The target is the Doc toxin (death on curing protein) from Gemmataceae, and the binder is a nanobody. The site lies where the toxin's first strand leads into a helix, with a second helix alongside.

Target sequence: MMSLPVILRSAADADIQAAYDEFEQAQAGLGNRFVARVREMLERIEAMPDMYGKVWQDVRAARLRKFRQVVYYVVFADRVEVLAVLHGSQDASVWQSRA

Starting nanobody: EVQLVESGGGVVQPGGSLRLSCAASGFTLSKYSMSWVRQAPGKGPEWVSSITGFLGLTYYADSVKGRFTISRDNSKNTLYLQMNSLRPEDTALYYCAREGAGPNLVYDKSSQGTLVTVSS

A model of the two together, with the target as the first chain:
Amino acid sequence: MMSLPVILRSAADADIQAAYDEFEQAQAGLGNRFVARVREMLERIEAMPDMYGKVWQDVRAARLRKFRQVVYYVVFADRVEVLAVLHGSQDASVWQSRA
Amino acid sequence: EVQLVESGGGVVQPGGSLRLSCAASGFTLSKYSMSWVRQAPGKGPEWVSSITGFLGLTYYADSVKGRFTISRDNSKNTLYLQMNSLRPEDTALYYCAREGAGPNLVYDKSSQGTLVTVSS
């Protein structure tokens, strides 16, 4: 599979901000570790867009290492769009409404 | 009051460079994804580039990749577009826009625009 640029939608960026703030409130530095895992995952998806399986329609899900958050994304012909970065236990309707 | 005020447009020869600025007031620039959009005479708006609010990831239209660079200075609450290797087809009214929170790419605030003319 050839790599594709990964575009982070505004709503997904806001998800990352919210989780970062919660992690920093719990423990200084934990939010930075969370962001590092997110960046690593976005690089992995960029390199191998089809690596993770579909969970609903064309939406794919990739769970972060060491965190319970999941990156939800869709692969288009010329790009990947990240729809959401949410706790895996969160109601699927949240990211489904973004698809 | 939310405002976006752009500057830096002008007339430049092909191959030249310009740097556009977009000063934001009434909100924190880094909490929103921001875009540059252009509109050539007689045509509809064309997305040029975006930068995400929190992570600061940058994206470009294929027509400008390698020539344009979006950036921001959060301490000055200002967005920038560095335009290099300009071409006549880059001639347009350029404006900055704040992306809304909805699932689709829509802008809820935009500047009035600054004219960039590329001609020999």
């Amino acid at each position: 599979m050839m790599s594709l640029p990964v575009i982070l939608r505004s709503a997904a960026d806001a998800d990352i901000q919210a989780a970062y703030d919660e992690f920093e409130q719990a423990q200084a530095g934990l939010g930075n570790r969370f962001v590092a895992r997110v960046r690593e995952m976005l690089e992995r998806i960029e390199a191998m867009p089809d690596m993770y399986g579909k969970v609903w329609q064309d939406v794919r899900a990739a769970r972060l290492r060491k965190f319970r958050q999941v990156v939800y994304y869709v692969v288009f012909a010329d790009r990947v769009e990240v729809l959401a970065v949410l706790h895996g236990s969160q109601d699927a309707s949240v990211w489904q409404s973004r698809a | 009051e939310v405002q976006l005020v752009e500057s830096g447009g002008g007339v430049v020869q092909p191959g030249g460079s310009l740097r556009l600025s977009c000063a934001a007031s009434g909100f924190t620039l880094s909490k929103y994804s921001m875009s540059w959009v252009r509109q050539a005479p007689g045509k509809g708006p064309e997305w040029v580039s975006s930068i995400t609010g929190f992570l600061g990831l940058t994206y470009y239209a294929d027509s400008v990749k390698g020539r344009f660079t979006i950036s921001r200075d959060n301490s000055k609450n200002t967005l920038y577009l560095q335009m290099n290797s300009l071409r006549p087809e880059d001639t347009a009214l350029y404006y900055c826009a704040r992306e809304g929170a909805g699932p689709n790419l829509v802008y809820d605030k935009s500047s009035q625009g600054t004219l960039v003319t590329v001609s020999s």

Nanobody residues are numbered sequentially, not by an antibody scheme. Every structure and outcome here is computed, and nothing is measured in a laboratory. Each trial changes the best design so far, called the baseline.

## Trial 1

What does F54→Y do in the nanobody's second binding loop, CDR2?

Prediction: The variant ranks far lower. Binder F54 rests against target I16, Q17, Y20 and V35, and its backbone hydrogen-bonds to target D13. With tyrosine, no reliable complex emerges. The added hydroxyl may be hard to accommodate in this largely nonpolar patch.

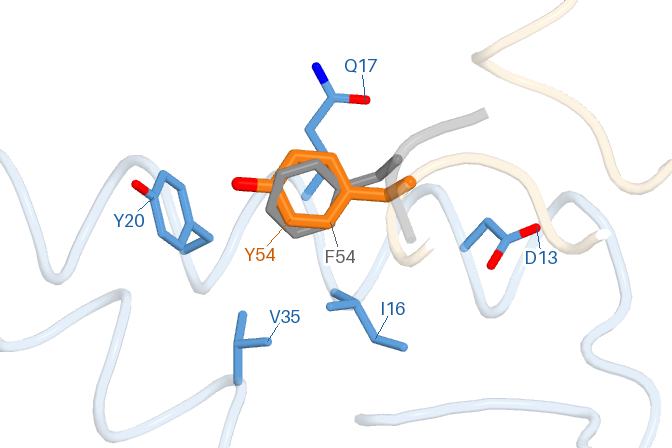
F54→Y beside target D13, I16, Q17, Y20 and V35, with the old side chain gray, the new one orange and target residues blue. Only one of the repeated predictions is pictured each time, with dashes for its possible hydrogen bonds; the text goes by what most predictions agree on, which may be fewer bonds.

## Trial 2

How does Y59→L + P103→E fare?

Prediction: Predicted binding is reduced. Binder Y59, just past CDR2, lies against target I7 and L8 and hydrogen-bonds to the L8 backbone, while P103, in CDR3, touches target R98. The variant cannot be placed with confidence. Leucine lacks tyrosine's hydroxyl and glutamate lacks proline's rigidity, so either change could be responsible.

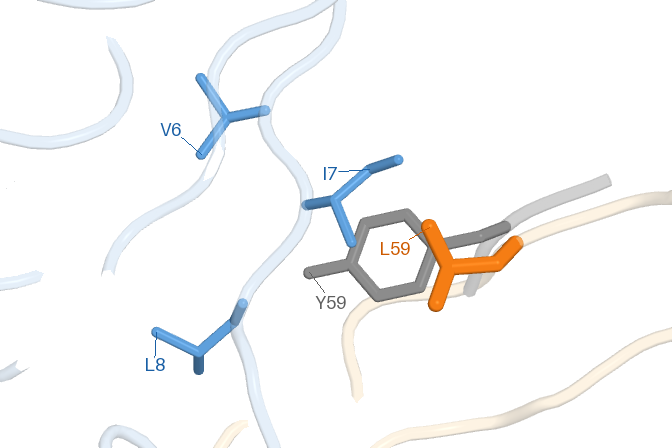
Y59→L beside target V6, I7 and L8.

## Trial 3

What follows from L55→I + Y59→L?

Prediction: The pair is expected to reduce affinity greatly. Binder L55, in CDR2, contacts target L8 and I16, with backbone hydrogen bonds to target D13 and R39. The variant has no dependable binding mode. Isoleucine branches closer to the backbone and may fit poorly, but its effect cannot be separated from the loss of Y59.

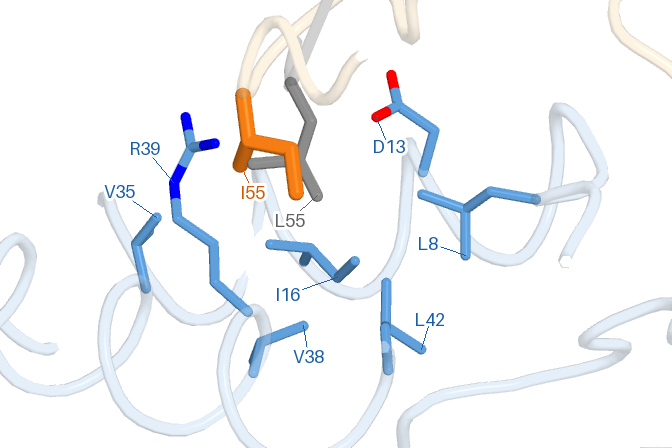
L55→I among target L8, D13, I16, V35 and R39.

## Trial 4

What does L55→M do alone?

Prediction: It ranks higher and becomes the baseline. Methionine keeps leucine's contacts and also packs against target V35 and R39, although binder Y59 stops packing against target L8. The longer, unbranched side chain probably reaches the second helix more easily while remaining nonpolar.

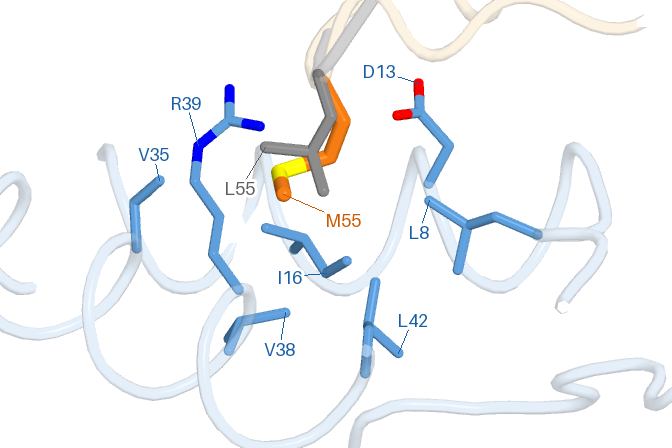
L55→M among target L8, D13, I16, V35 and R39.

## Trial 5

How does the design respond to T52→N + G53→A in CDR2?

Prediction: Predicted affinity is much higher, and both changes carry forward. Binder T52 only touches target D13, whereas N52 packs against target L8 and D13 and hydrogen-bonds to the L8 backbone. Position 53 keeps its backbone bond to target D13. In CDR3, binder N104 gains contact with target R9 and hydrogen bonds to target S10. An amide suits an exposed strand backbone, though this trial alone cannot credit either change.

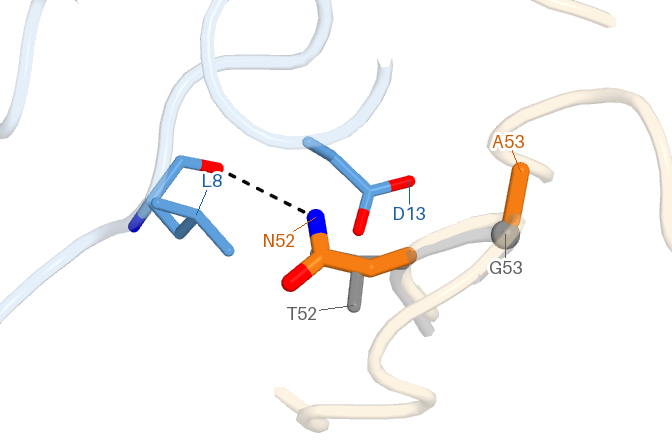
T52→N + G53→A beside target L8 and D13.

## Trial 6

What is the effect of N52→T + N104→P?

Prediction: The pair is predicted to impair binding. Binder T52 only grazes target L8 and D13, without asparagine's hydrogen bond. Binder P104 still meets target R9 but makes no bonds to target S10. Both positions give up polar contacts, and either loss may matter.

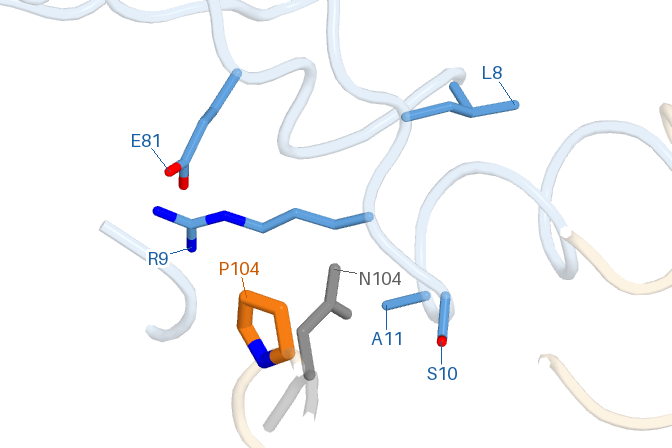
N104→P near target R9, S10 and E81.

## Trial 7

Where does N52→T + M55→L rank?

Prediction: It ranks far lower than the baseline. Threonine again loses the bond to target L8. Leucine gives up packing against target V35 and R39, despite adding a backbone bond to R39, and binder N104 loses contact with target R9. The two shorter side chains plausibly loosen the fit of CDR2.

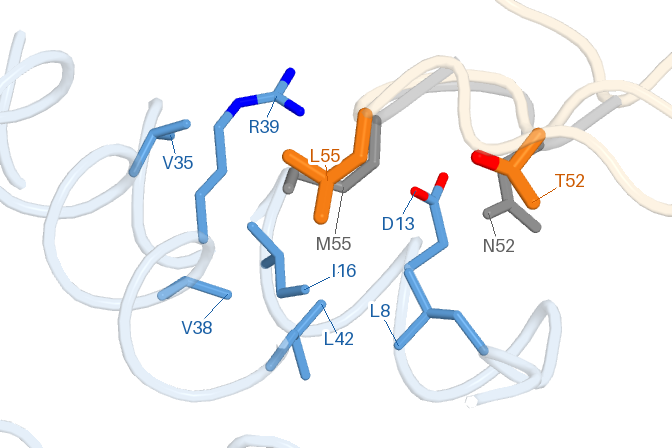
N52→T + M55→L among target L8, D13, I16, V35 and R39.

## Trial 8

What happens with N104→V?

Prediction: Predicted affinity is lower. Binder N104 engages target R9 and S10, but valine finds no lasting partner. Binder S33 and E99 also lose their hydrogen bonds to target S10. A short nonpolar side chain seems to give up this polar network without offering anything in return.

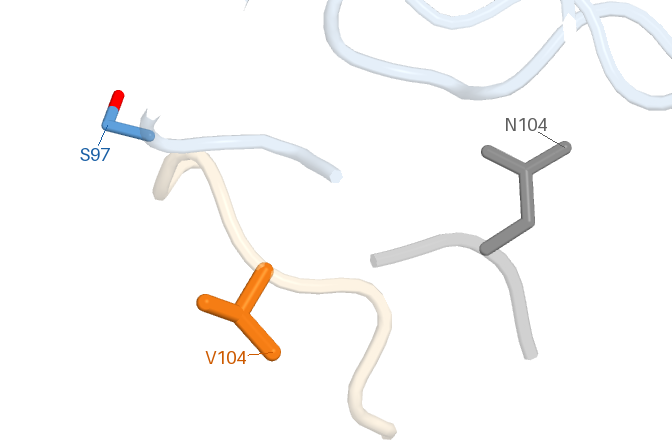
N104→V with target S97, the old binder laid onto the new pose.

## Trial 9

What happens with N104→F?

Prediction: This change is expected to enhance affinity, and it joins the baseline. The bonds from binder positions 33, 99 and 104 to target S10 disappear, as they do with valine, but F104 settles against target I7 and E81. The large ring apparently reaches strand surface that valine cannot, more than repaying the lost bonds.

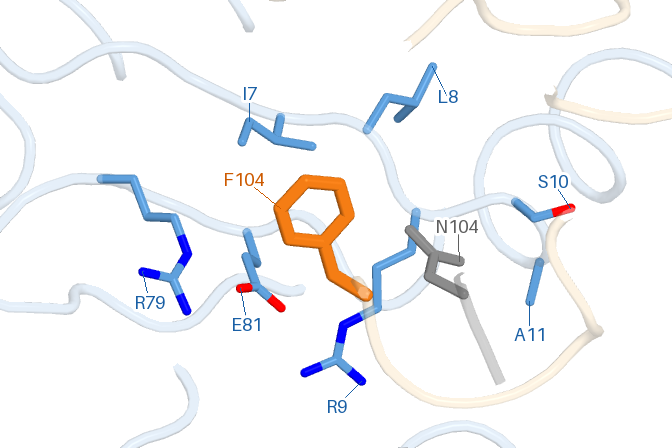
N104→F near target I7, R9, S10, R79 and E81.

## Trial 10

How does F54→Y fare on the present baseline?

Prediction: Predicted binding is again greatly reduced. Binder F54 still sits against target I16, Q17, Y20 and V35, and the tyrosine variant has no trustworthy placement. The same result in two backgrounds suggests that the patch itself disfavors the hydroxyl.

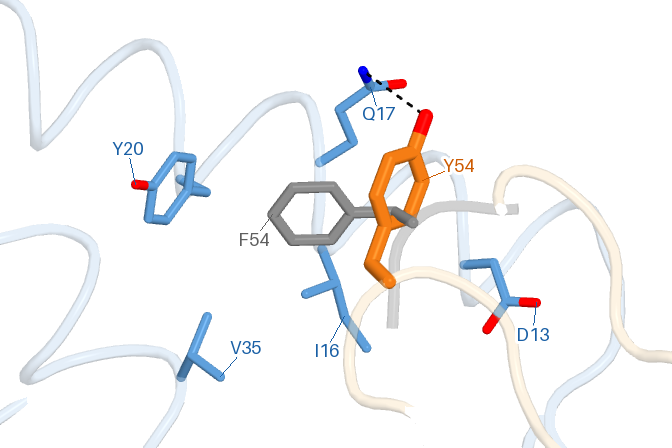
F54→Y beside target D13, I16, Q17, Y20 and V35.

## Trial 11

What does Y59→W do?

Prediction: The variant ranks lower. Binder Y59 touches target I7 and hydrogen-bonds to the backbone of target L8. Tryptophan spreads across target V6, I7 and L8 and bonds to the V6 backbone instead. Broader contact does not help here, perhaps because the location of the hydrogen bond matters more.

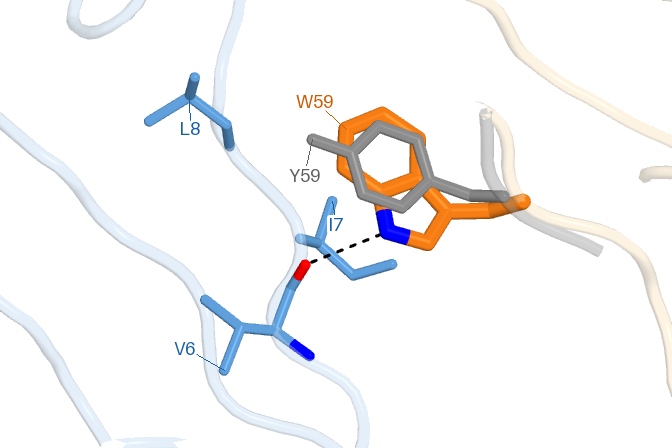
Y59→W beside target V6, I7 and L8.

## Trial 12

What comes of A53→H + F54→Y?

Prediction: The pair is predicted to impair binding severely. In the baseline, both positions bond through their backbones to target D13, but the variant yields no credible complex. Tyrosine alone could account for that, so little can be concluded about histidine.

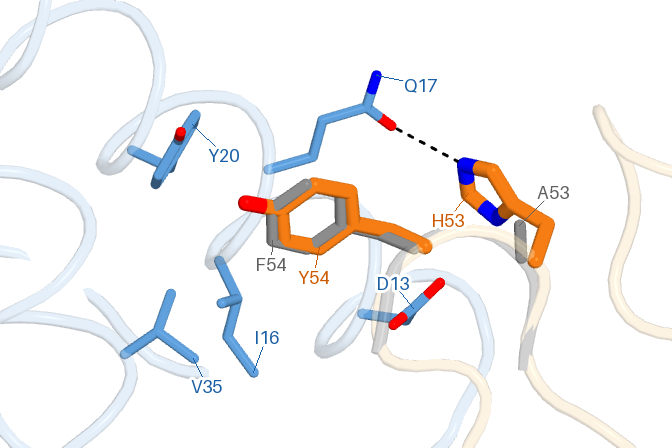
A53→H + F54→Y beside target D13, I16, Q17, Y20 and V35.

## Trial 13

How does M55→D + P103→V compare with the baseline?

Prediction: Predicted affinity is much lower. Binder M55 nestles among target L8, I16, V35 and R39, while P103 merely brushes target R9. The variant's placement is uncertain. Burying a short, charged side chain among mostly nonpolar neighbors is a likely cause, though valine may contribute.

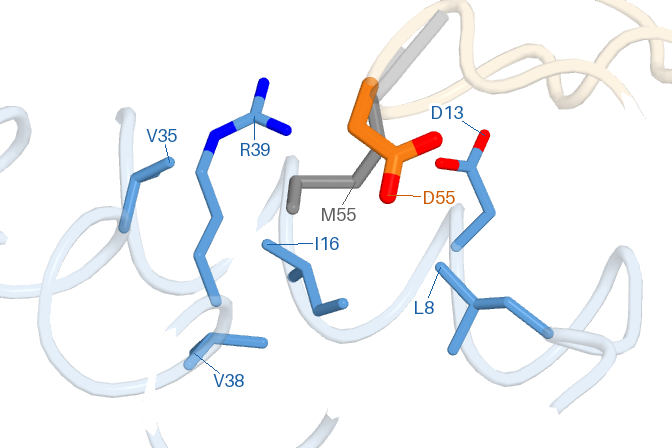
M55→D among target L8, I16, V35 and R39, the variant laid onto the earlier design's pose.

## Trial 14

What results from N52→M + F104→D?

Prediction: The design ranks far lower. Binder M52 touches target D13 but loses the bond to target L8. Binder D104 makes no stable contact, and its charge may be unwelcome near target E81. Binder S33 and E99 regain their bonds to target S10, which evidently does not compensate.

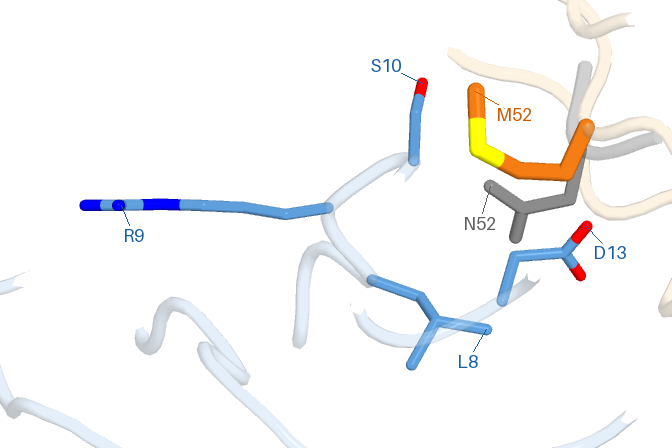
N52→M beside target L8, R9, S10 and D13.

## Trial 15

What is the effect of S30→D + A53→G?

Prediction: Predicted binding is improved, and the pair carries forward. Binder S30, in CDR1, has no persistent target contact, and D30 only skims target Q17. Glycine keeps the backbone bond to target D13, while binder S33 gains a backbone bond to target S10. The loops may settle more comfortably, but the contacts do not show which change helps.

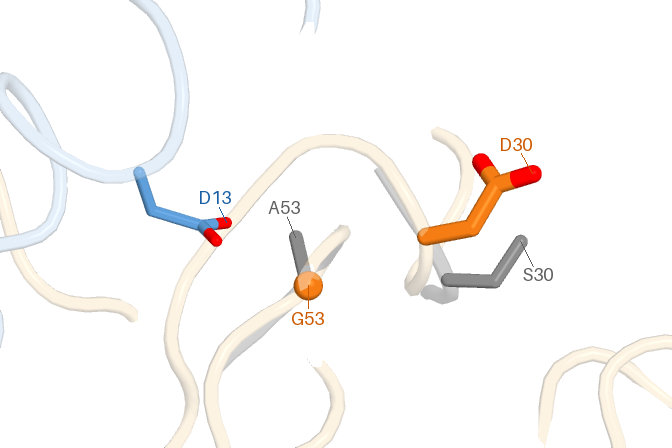
S30→D + A53→G with target D13.

## Trial 16

Where does D30→Y + Y59→M leave the design?

Prediction: The pair is expected to reduce affinity sharply. Binder position 30 stays at the fringe of target Q17. Binder M59 retains contact with target I7 but loses the hydrogen bond to target L8, and the backbone bond from binder S33 to target S10 also goes. Losing the Y59 hydroxyl is a plausible cause, though it is not isolated.

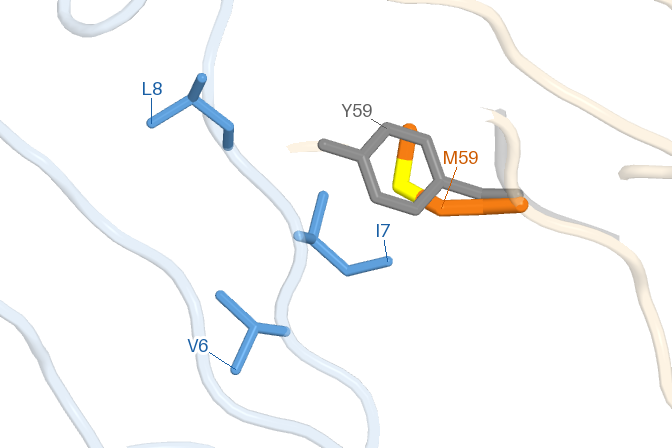
Y59→M beside target V6, I7 and L8.

## Trial 17

What does N52→T do alone?

Prediction: It ranks far lower. Binder N52 packs against target L8 and D13 and bonds to the L8 backbone, whereas the threonine variant finds no convincing pose. This single change shows that the modelled interface depends on asparagine here, probably because its amide reaches a backbone partner that the shorter threonine misses.

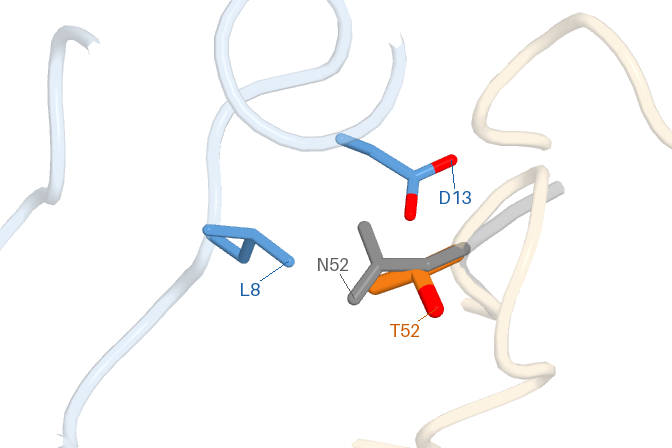
N52→T beside target L8 and D13, the variant laid onto the earlier design's pose.

## The resulting design

The best design overall comes from trial 15: EVQLVESGGGVVQPGGSLRLSCAASGFTLDKYSMSWVRQAPGKGPEWVSSINGFMGLTYYADSVKGRFTISRDNSKNTLYLQMNSLRPEDTALYYCAREGAGPFLVYDKSSQGTLVTVSS

It carries S30→D + T52→N + L55→M + N104→F, ranks far higher than the starting nanobody and has a confidently predicted interface.

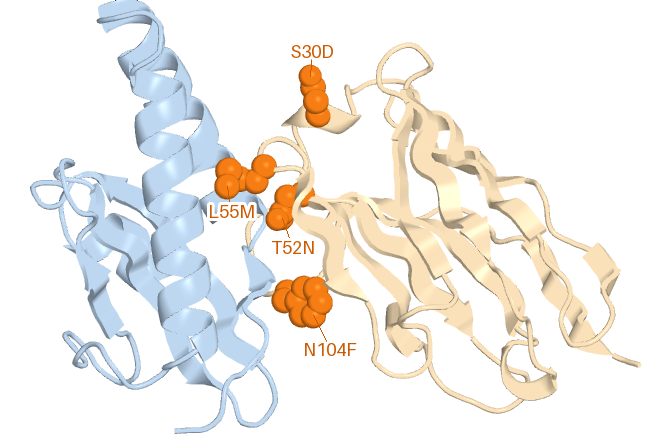
The whole final complex, with the target pale blue, the binder pale orange and side chains that differ from the start as orange spheres.

The predictions favor a binder that covers the nonpolar surface of the target's helices while hydrogen-bonding to its first strand. On the helices, binder position 54 does best with phenylalanine against target I16, Q17, Y20 and V35, and position 55 with a flexible methionine spanning target L8, I16 and V35. The backbone of binder residues 53 to 55 holds target D13, with a small residue at 53.

Along the strand, the favored side chains are asparagine at binder position 52 and tyrosine at 59, both bonding to the backbone of target L8. At binder position 104, an aromatic ring against target I7, R79 and E81 is preferred to polar contacts with target S10. Binder D30 is peripheral, and its own contribution is unresolved.

The predictions argue against tyrosine at binder position 54, threonine at 52, tryptophan at 59 and valine at 104. Less directly, the paired changes warn against a negative charge at 55 or 104, and against side chains at 52 or 59 that cannot hydrogen-bond to the target's strand.